Q: The target is a phosphoglycerate mutase family protein from Enterobacteriaceae.

Target sequence: MEITLVRHGKPDLKKSGRVNATGMREWVSAYDASRISGSPASAAKAACQNSNLIVSSPLPRAVSSLHTLGVKPNFILNELSEAPLPIFNVPAIKLPPSLWLVFFRLLWLAGASSKSESCADAQQRAKRVADHLTALAHEHEQVFSMGHGIMNKLIAKELERAGWKKVTDGESGYWGTVRYALPTF

Starting minibinder: LPALARFDYLQALRGLSPDRARELRAIYERYLDWRRAGRGSPRAVLRRFLADAISVIMGSPFSGEDAY

Folding the sequences together gives this model.
Amino acid sequence: MEITLVRHGKPDLKKSGRVNATGMREWVSAYDASRISGSPASAAKAACQNSNLIVSSPLPRAVSSLHTLGVKPNFILNELSEAPLPIFNVPAIKLPPSLWLVFFRLLWLAGASSKSESCADAQQRAKRVADHLTALAHEHEQVFSMGHGIMNKLIAKELERAGWKKVTDGESGYWGTVRYALPTF
Amino acid sequence: LPALARFDYLQALRGLSPDRARELRAIYERYLDWRRAGRGSPRAVLRRFLADAISVIMGSPFSGEDAY
Repeated sequence: MEITLVRHGKPDLKKSGRVNATGMREWVSAYDASRISGSPASAAKAACQNSNLIVSSPLPRAVSSLHTLGVKPNFILNELSEAPLPIFNVPAIKLPPSLWLVFFRLLWLAGASSKSESCADAQQRAKRVADHLTALAHEHEQVFSMGHGIMNKLIAKELERAGWKKVTDGESGYWGTVRYALPTF
Repeated sequence: LPALARFDYLQALRGLSPDRARELRAIYERYLDWRRAGRGSPRAVLRRFLADAISVIMGSPFSGEDAY
């Protein structure tokens, strides 16, 4: 039985210049509201065609990615949603959003969460999702999961802890696709 | 940023295997070498260092766009 974790396509969002923390909050809000553009990667298309069950995050970029693949999800799993990005006020600093993303995510990995979901809480949520996907794979054999960059990596760790084996090297970026198999004995 | 550097060391020392901790230290030292040399785009090199650090900490390939 197999579980394929796929990250959504590229959100259709205008390039931004450098922003402060307020501008970064606005950028994240616009990102969360965006649909994707462009074409699916071939690995994501193949995994979708070979799947028996399609599950998705509720976020517009995930649902839009399935629409781009020409399919609808069988289930929406709210807990597939991306781990929130904590945005801390850093006075007098403007950076490109792409640099703010990695900076705040690294702080989040270190335990900084402000009032957002902590890394520890997201790991616990990822375990619940991994258990759910495992149960679906026992029933449906081949599960396709449309999700997000951070949560897919956390779910992948929980699948590995539960005995799932990586079949393909993980791909990074938009449409990033990784396949897991559970040996049946 | 001093907070960033402290963050990297604390996370690497507390939660990572010895191999990953050595890898994180190596990418941090390459970043310091680049900073001393002063060539290229400072923001792009910092972004790459931070993305590489996340990849080591999470144990999987990581591009900066994967952060959200």

A: All structures and binding effects here are predicted by computation rather than measured.

Q: With the starting binder as the reference, what do proline 61 to alanine and tyrosine 68 to glutamine do?

A: The mutant ranks far worse and cannot be placed reliably. In the reference, Pro61's backbone hydrogen-bonds to target Lys153, while Tyr68 fills a target pocket that includes Tyr31, Asp32 and Leu101. Losing either loop rigidity or the aromatic ring could be responsible.

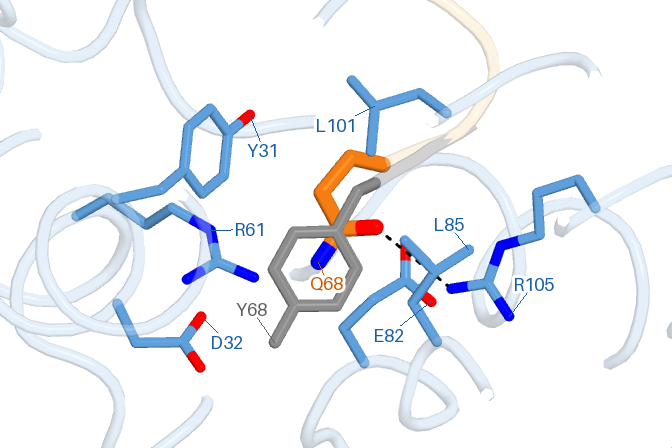
Tyrosine 68 to glutamine, old side chain gray and new orange, with target residues including Tyr31, Asp32 and Leu101 in blue. Throughout, dashed lines are the polar contacts of just the one model drawn; the text counts only contacts that most of the models share.

Q: What about leucine 1 to tryptophan?

A: It ranks worse. Leu1, at the binder's tip, rests against target Phe103, whereas the bulkier tryptophan finds no lasting partner.

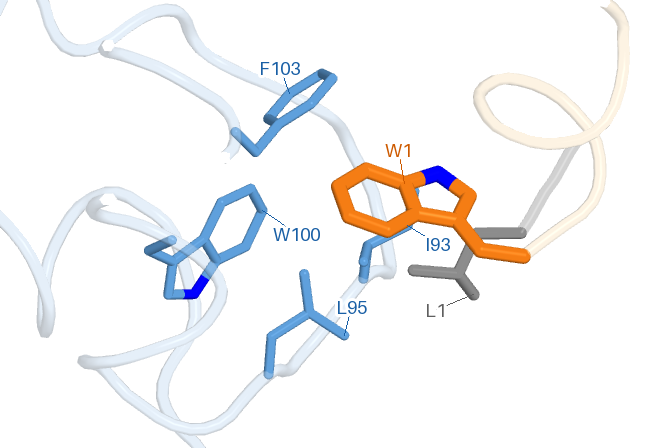
Leucine 1 to tryptophan, overlaid near target Ile93, Trp100 and Phe103.

Q: And isoleucine 57 to glutamate?

A: Predicted binding is far weaker, with no dependable bound arrangement. Ile57, in the binder's third helix, touches target Leu109, and a carboxylate may be unwelcome beside that nonpolar residue.

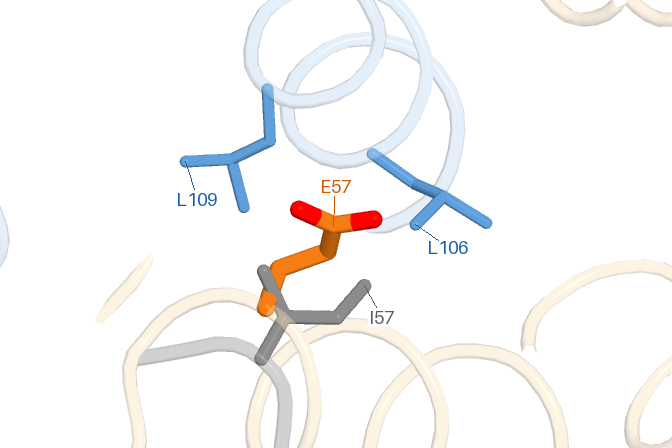
Isoleucine 57 to glutamate, with target Leu106 and Leu109.

Q: How does methionine 58 to leucine fare?

A: It ranks worse. The backbone hydrogen bond to target Lys157 survives, but contacts with target Leu109, Ile150, Lys153 and Leu154 disappear. Methionine's flexible chain probably reaches where branched leucine cannot.

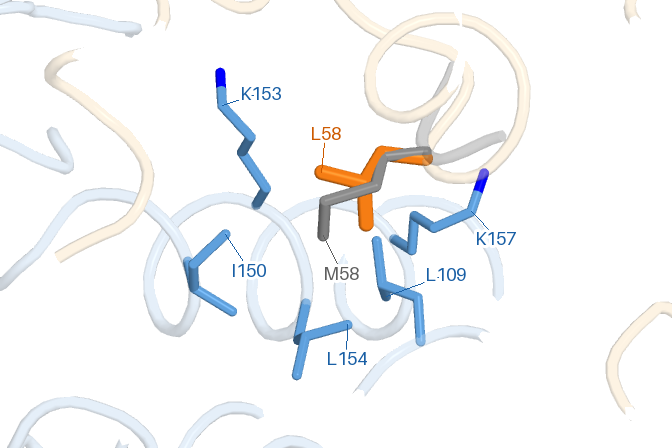
Methionine 58 to leucine, with target Leu109, Ile150, Lys153 and Leu154.

Q: What about arginine 47 to glutamate with methionine 58 to phenylalanine?

A: This mutant ranks far worse, and its placement is uncertain. Arg47 normally lies against target Ser98 and Leu99, hydrogen-bonding to the serine's backbone. Glutamate cannot donate that bond, and a rigid ring may not fit methionine's space, but the effects cannot be separated.

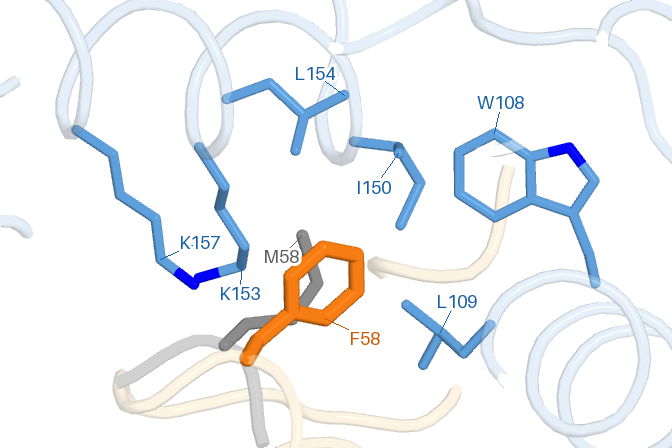
Methionine 58 to phenylalanine, with target Leu109, Ile150 and Lys153.

Q: And glutamine 11 to isoleucine with tyrosine 68 to tryptophan?

A: The pair is predicted to bind more weakly. Binder position 11 has no stable contact either way, and Trp68 keeps tyrosine's pocket neighbours and a hydrogen bond to target Asp32. The contacts do not readily explain the decline.

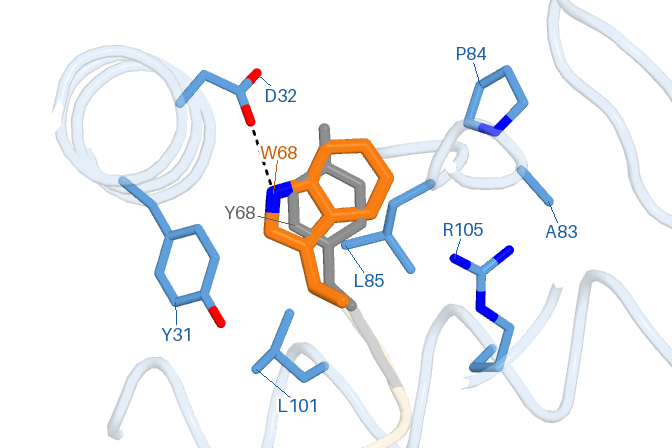
Tyrosine 68 to tryptophan, with target Tyr31, Asp32 and Leu85.

Q: What happens with arginine 43 to glutamate and arginine 47 to tyrosine?

A: The mutant ranks better and becomes the reference. On the third helix, Arg43 puts a positive charge beside target Arg18, and Glu43 forms a salt bridge there instead. Tyr47 gives up the hydrogen bond to target Ser98 but extends its contacts to target Val102. Both charge pairing and added nonpolar contact plausibly help, though neither is isolated.

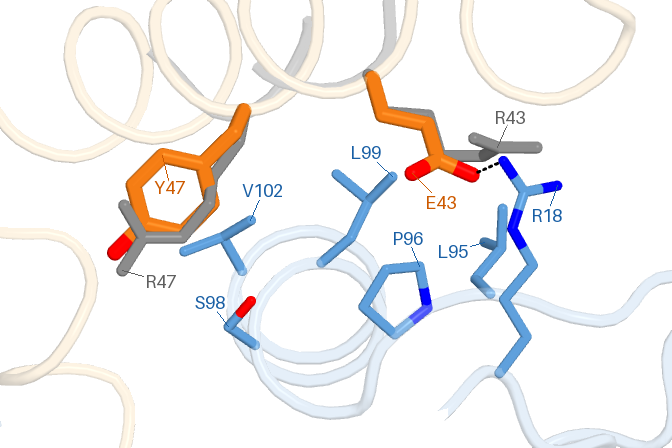
Arginine 43 to glutamate and arginine 47 to tyrosine, with target Arg18, Ser98, Leu99 and Val102.

Q: How about phenylalanine 7 to tryptophan?

A: It ranks about the same, so the reference stays. This first-helix ring shifts from target Leu106 to Leu107, apparently an even trade.

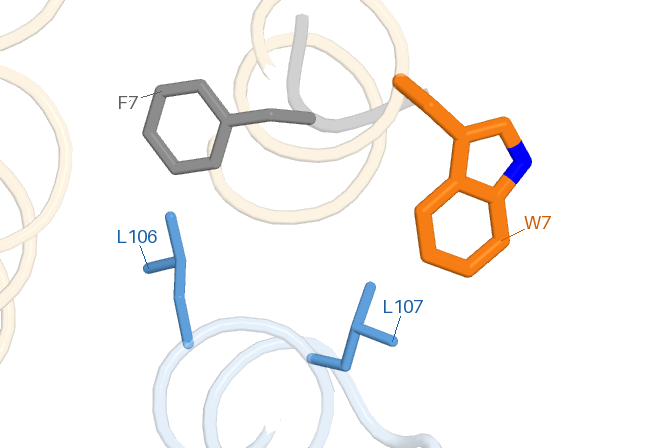
Phenylalanine 7 to tryptophan, with target Leu106 and Leu107.

Q: And methionine 58 to isoleucine with tyrosine 68 to arginine?

A: Weaker binding is predicted. Ile58 loses touch with target Ile150 and Leu154. Arg68 forms a salt bridge with target Asp32, but contacts less of the pocket and approaches the positive target residues Arg61 and Arg105. Either substitution could be costly.

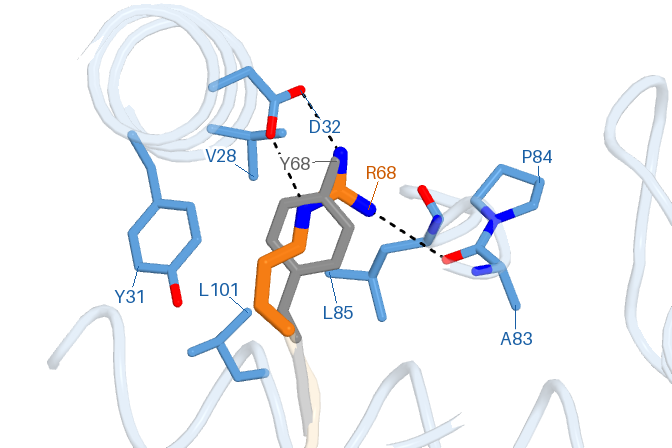
Tyrosine 68 to arginine, with target Tyr31, Asp32 and Leu101.

Q: What does isoleucine 54 to serine do?

A: It ranks far worse, leaving no trustworthy model of the complex. Ile54 nestles among target Val102, Arg105, Leu106 and Leu109, and small, polar serine presumably cannot fill that largely hydrophobic space.

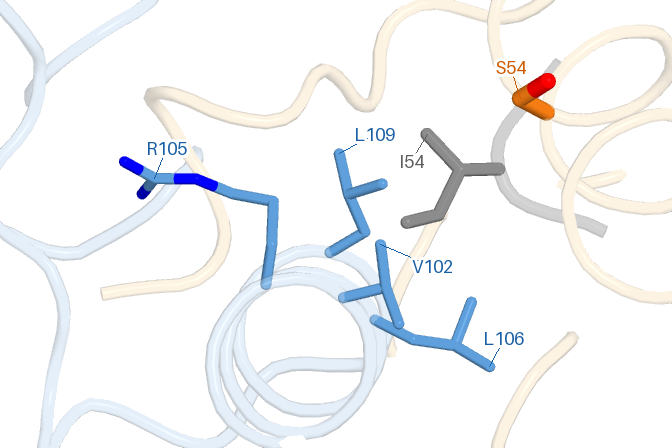
Isoleucine 54 to serine, overlaid on the reference with target Val102, Arg105, Leu106 and Leu109.

Q: What about aspartate 66 to serine with tyrosine 68 to leucine?

A: Together they rank worse. The binder's tail loses Asp66's salt bridges to target Arg7 and Lys153, while Leu68 covers less of the pocket and lacks the hydrogen bond to target Asp32. Either loss may matter.

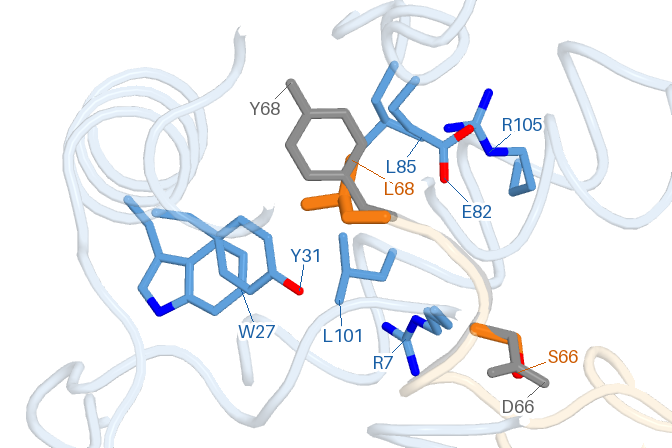
Aspartate 66 to serine and tyrosine 68 to leucine, with target Arg7, Tyr31 and Leu101.

Q: And aspartate 33 to arginine with alanine 51 to valine?

A: This mutant is predicted to bind more tightly and becomes the reference. Position 33, in the binder's second helix, makes no lasting contact either way, and Val51 only grazes target Val102. Elsewhere, binder Phe7 reaches target Ala110, and binder Ser63 hydrogen-bonds to target Gly173. The gain may be indirect, and its cause is unclear.

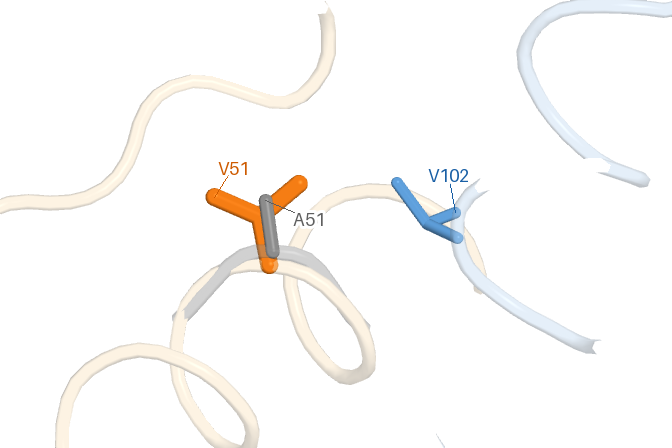
Alanine 51 to valine, with target Val102.

Q: How do serine 63 to glycine and glycine 64 to histidine fare?

A: They rank worse. His64 meets target Ser98, but binder Tyr47 loses its contact there, and Ser63's bond to target Gly173 is gone. Moving the glycine may also alter how this loop bends.

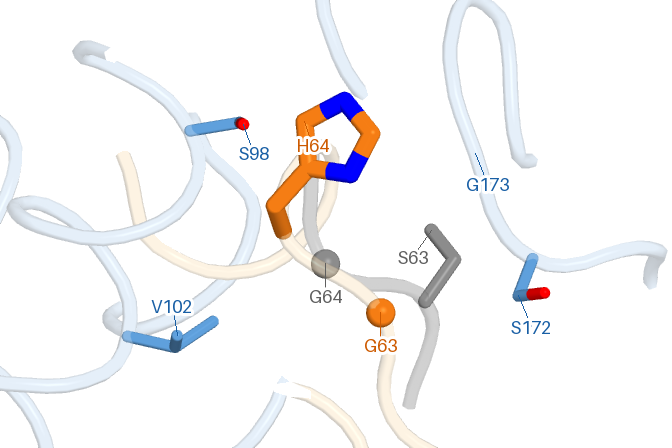
Serine 63 to glycine and glycine 64 to histidine, with target Ser98, Val102 and Gly173.

Q: What about leucine 4 to methionine?

A: The ranking is essentially unchanged, and leucine stays. Met4 lacks leucine's contact with target Phe103, which suggests that contact contributes little.

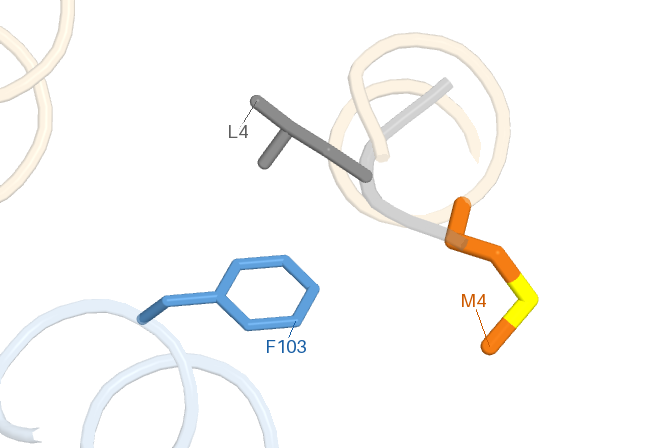
Leucine 4 to methionine, with target Phe103.

Q: And alanine 53 to serine?

A: It ranks about level with the reference and is not kept. Both small side chains touch target Leu106, so a hydroxyl seems tolerated.

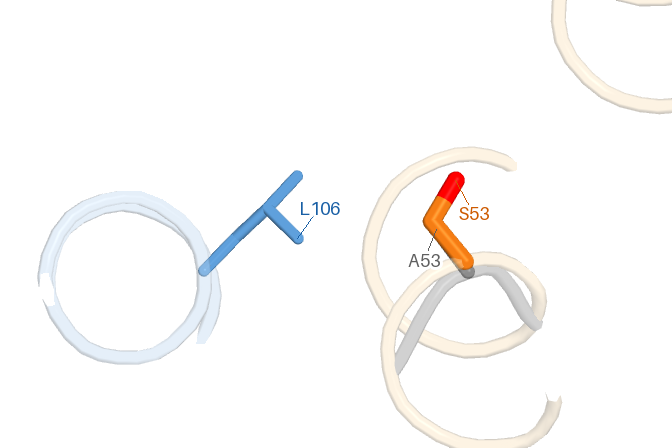
Alanine 53 to serine, with target Leu106.

Q: What does isoleucine 57 to arginine do?

A: It ranks far better and becomes the reference. Arg57 still lies against target Leu109 and adds a hydrogen bond to its backbone, while binder Asp8 gains contact with target Phe103 and Leu106. Arginine's long stem probably preserves the packing as its tip donates a bond that neither isoleucine nor glutamate can.

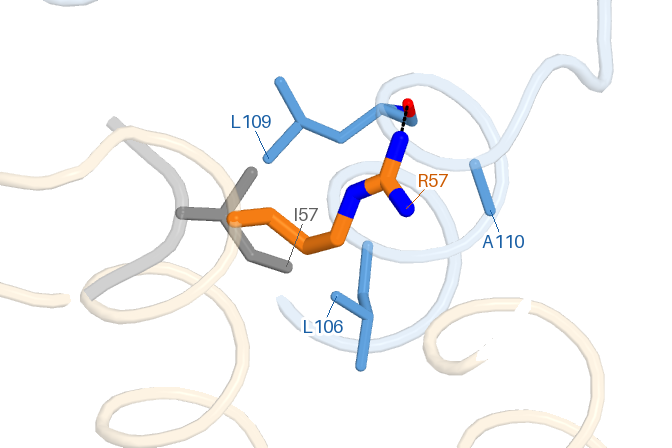
Isoleucine 57 to arginine, with target Leu106, Leu109 and Ala110.

Q: How about leucine 50 to phenylalanine with methionine 58 to aspartate?

A: Far weaker binding is predicted. Phe50 keeps target Phe103 but loses Val102, Asp58 makes no stable contact, and binder Asp66 loses its salt bridge to target Lys153. A short, charged side chain likely suits methionine's site poorly, though the larger ring may share the blame.

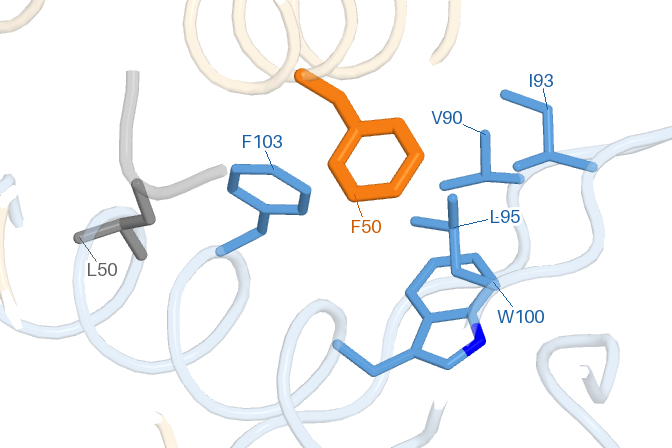
Leucine 50 to phenylalanine, overlaid near target Ile93, Trp100 and Phe103.

Q: And aspartate 8 to glutamate with glutamate 65 to leucine?

A: Predicted binding barely changes, so neither is kept. Glu8 retains target Phe103, Leu106 and Leu107 as neighbours. Binder position 65 hydrogen-bonds to target Arg7 through its backbone, which may explain why its side chain can vary.

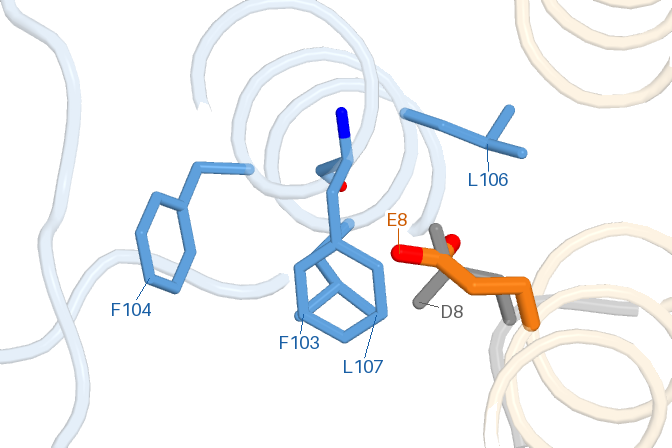
Aspartate 8 to glutamate, with target Phe103, Leu106 and Leu107.

Q: Which design ranks best overall?

A: This one: LPALARFDYLQALRGLSPDRARELRAIYERYLRWRRAGRGSPEAVLYRFLVDAISVRMGSPFSGEDAY

It carries aspartate 33 to arginine, arginine 43 to glutamate, arginine 47 to tyrosine, alanine 51 to valine and isoleucine 57 to arginine. It ranks far better than the start, and its interface is confidently predicted.

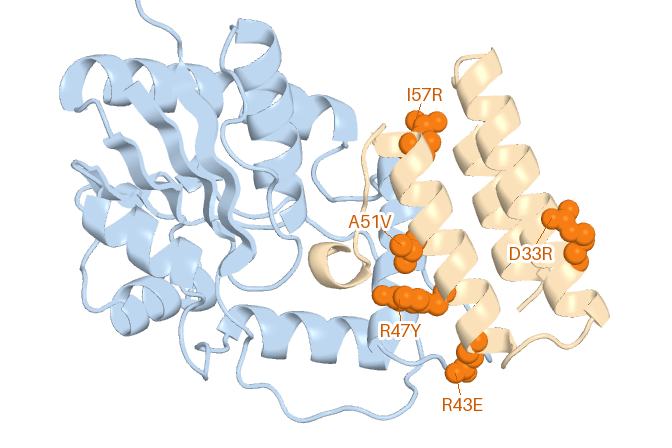
The final complex, target pale blue and binder pale orange, with substituted side chains as orange spheres.

Q: What does this target want from a binder?

A: The predictions favor a hydrophobic helix face, with Leu50, Ile54 and flexible Met58, against the target surface around Val102, Leu106 and Leu109. Binder Arg57, combining packing with hydrogen-bond donation, gives the clearest individual gain. Glu43, opposite target Arg18, is favored together with aromatic Tyr47, as is Arg33 with Val51.

In the binder's tail, they favor acidic Asp66 near target Arg7 and Lys153, and Tyr68 in the pocket by target Asp32, although that evidence comes from paired substitutions. They argue against serine at binder position 54, glutamate at 57, tryptophan at 1 and replacing Met58, even with leucine.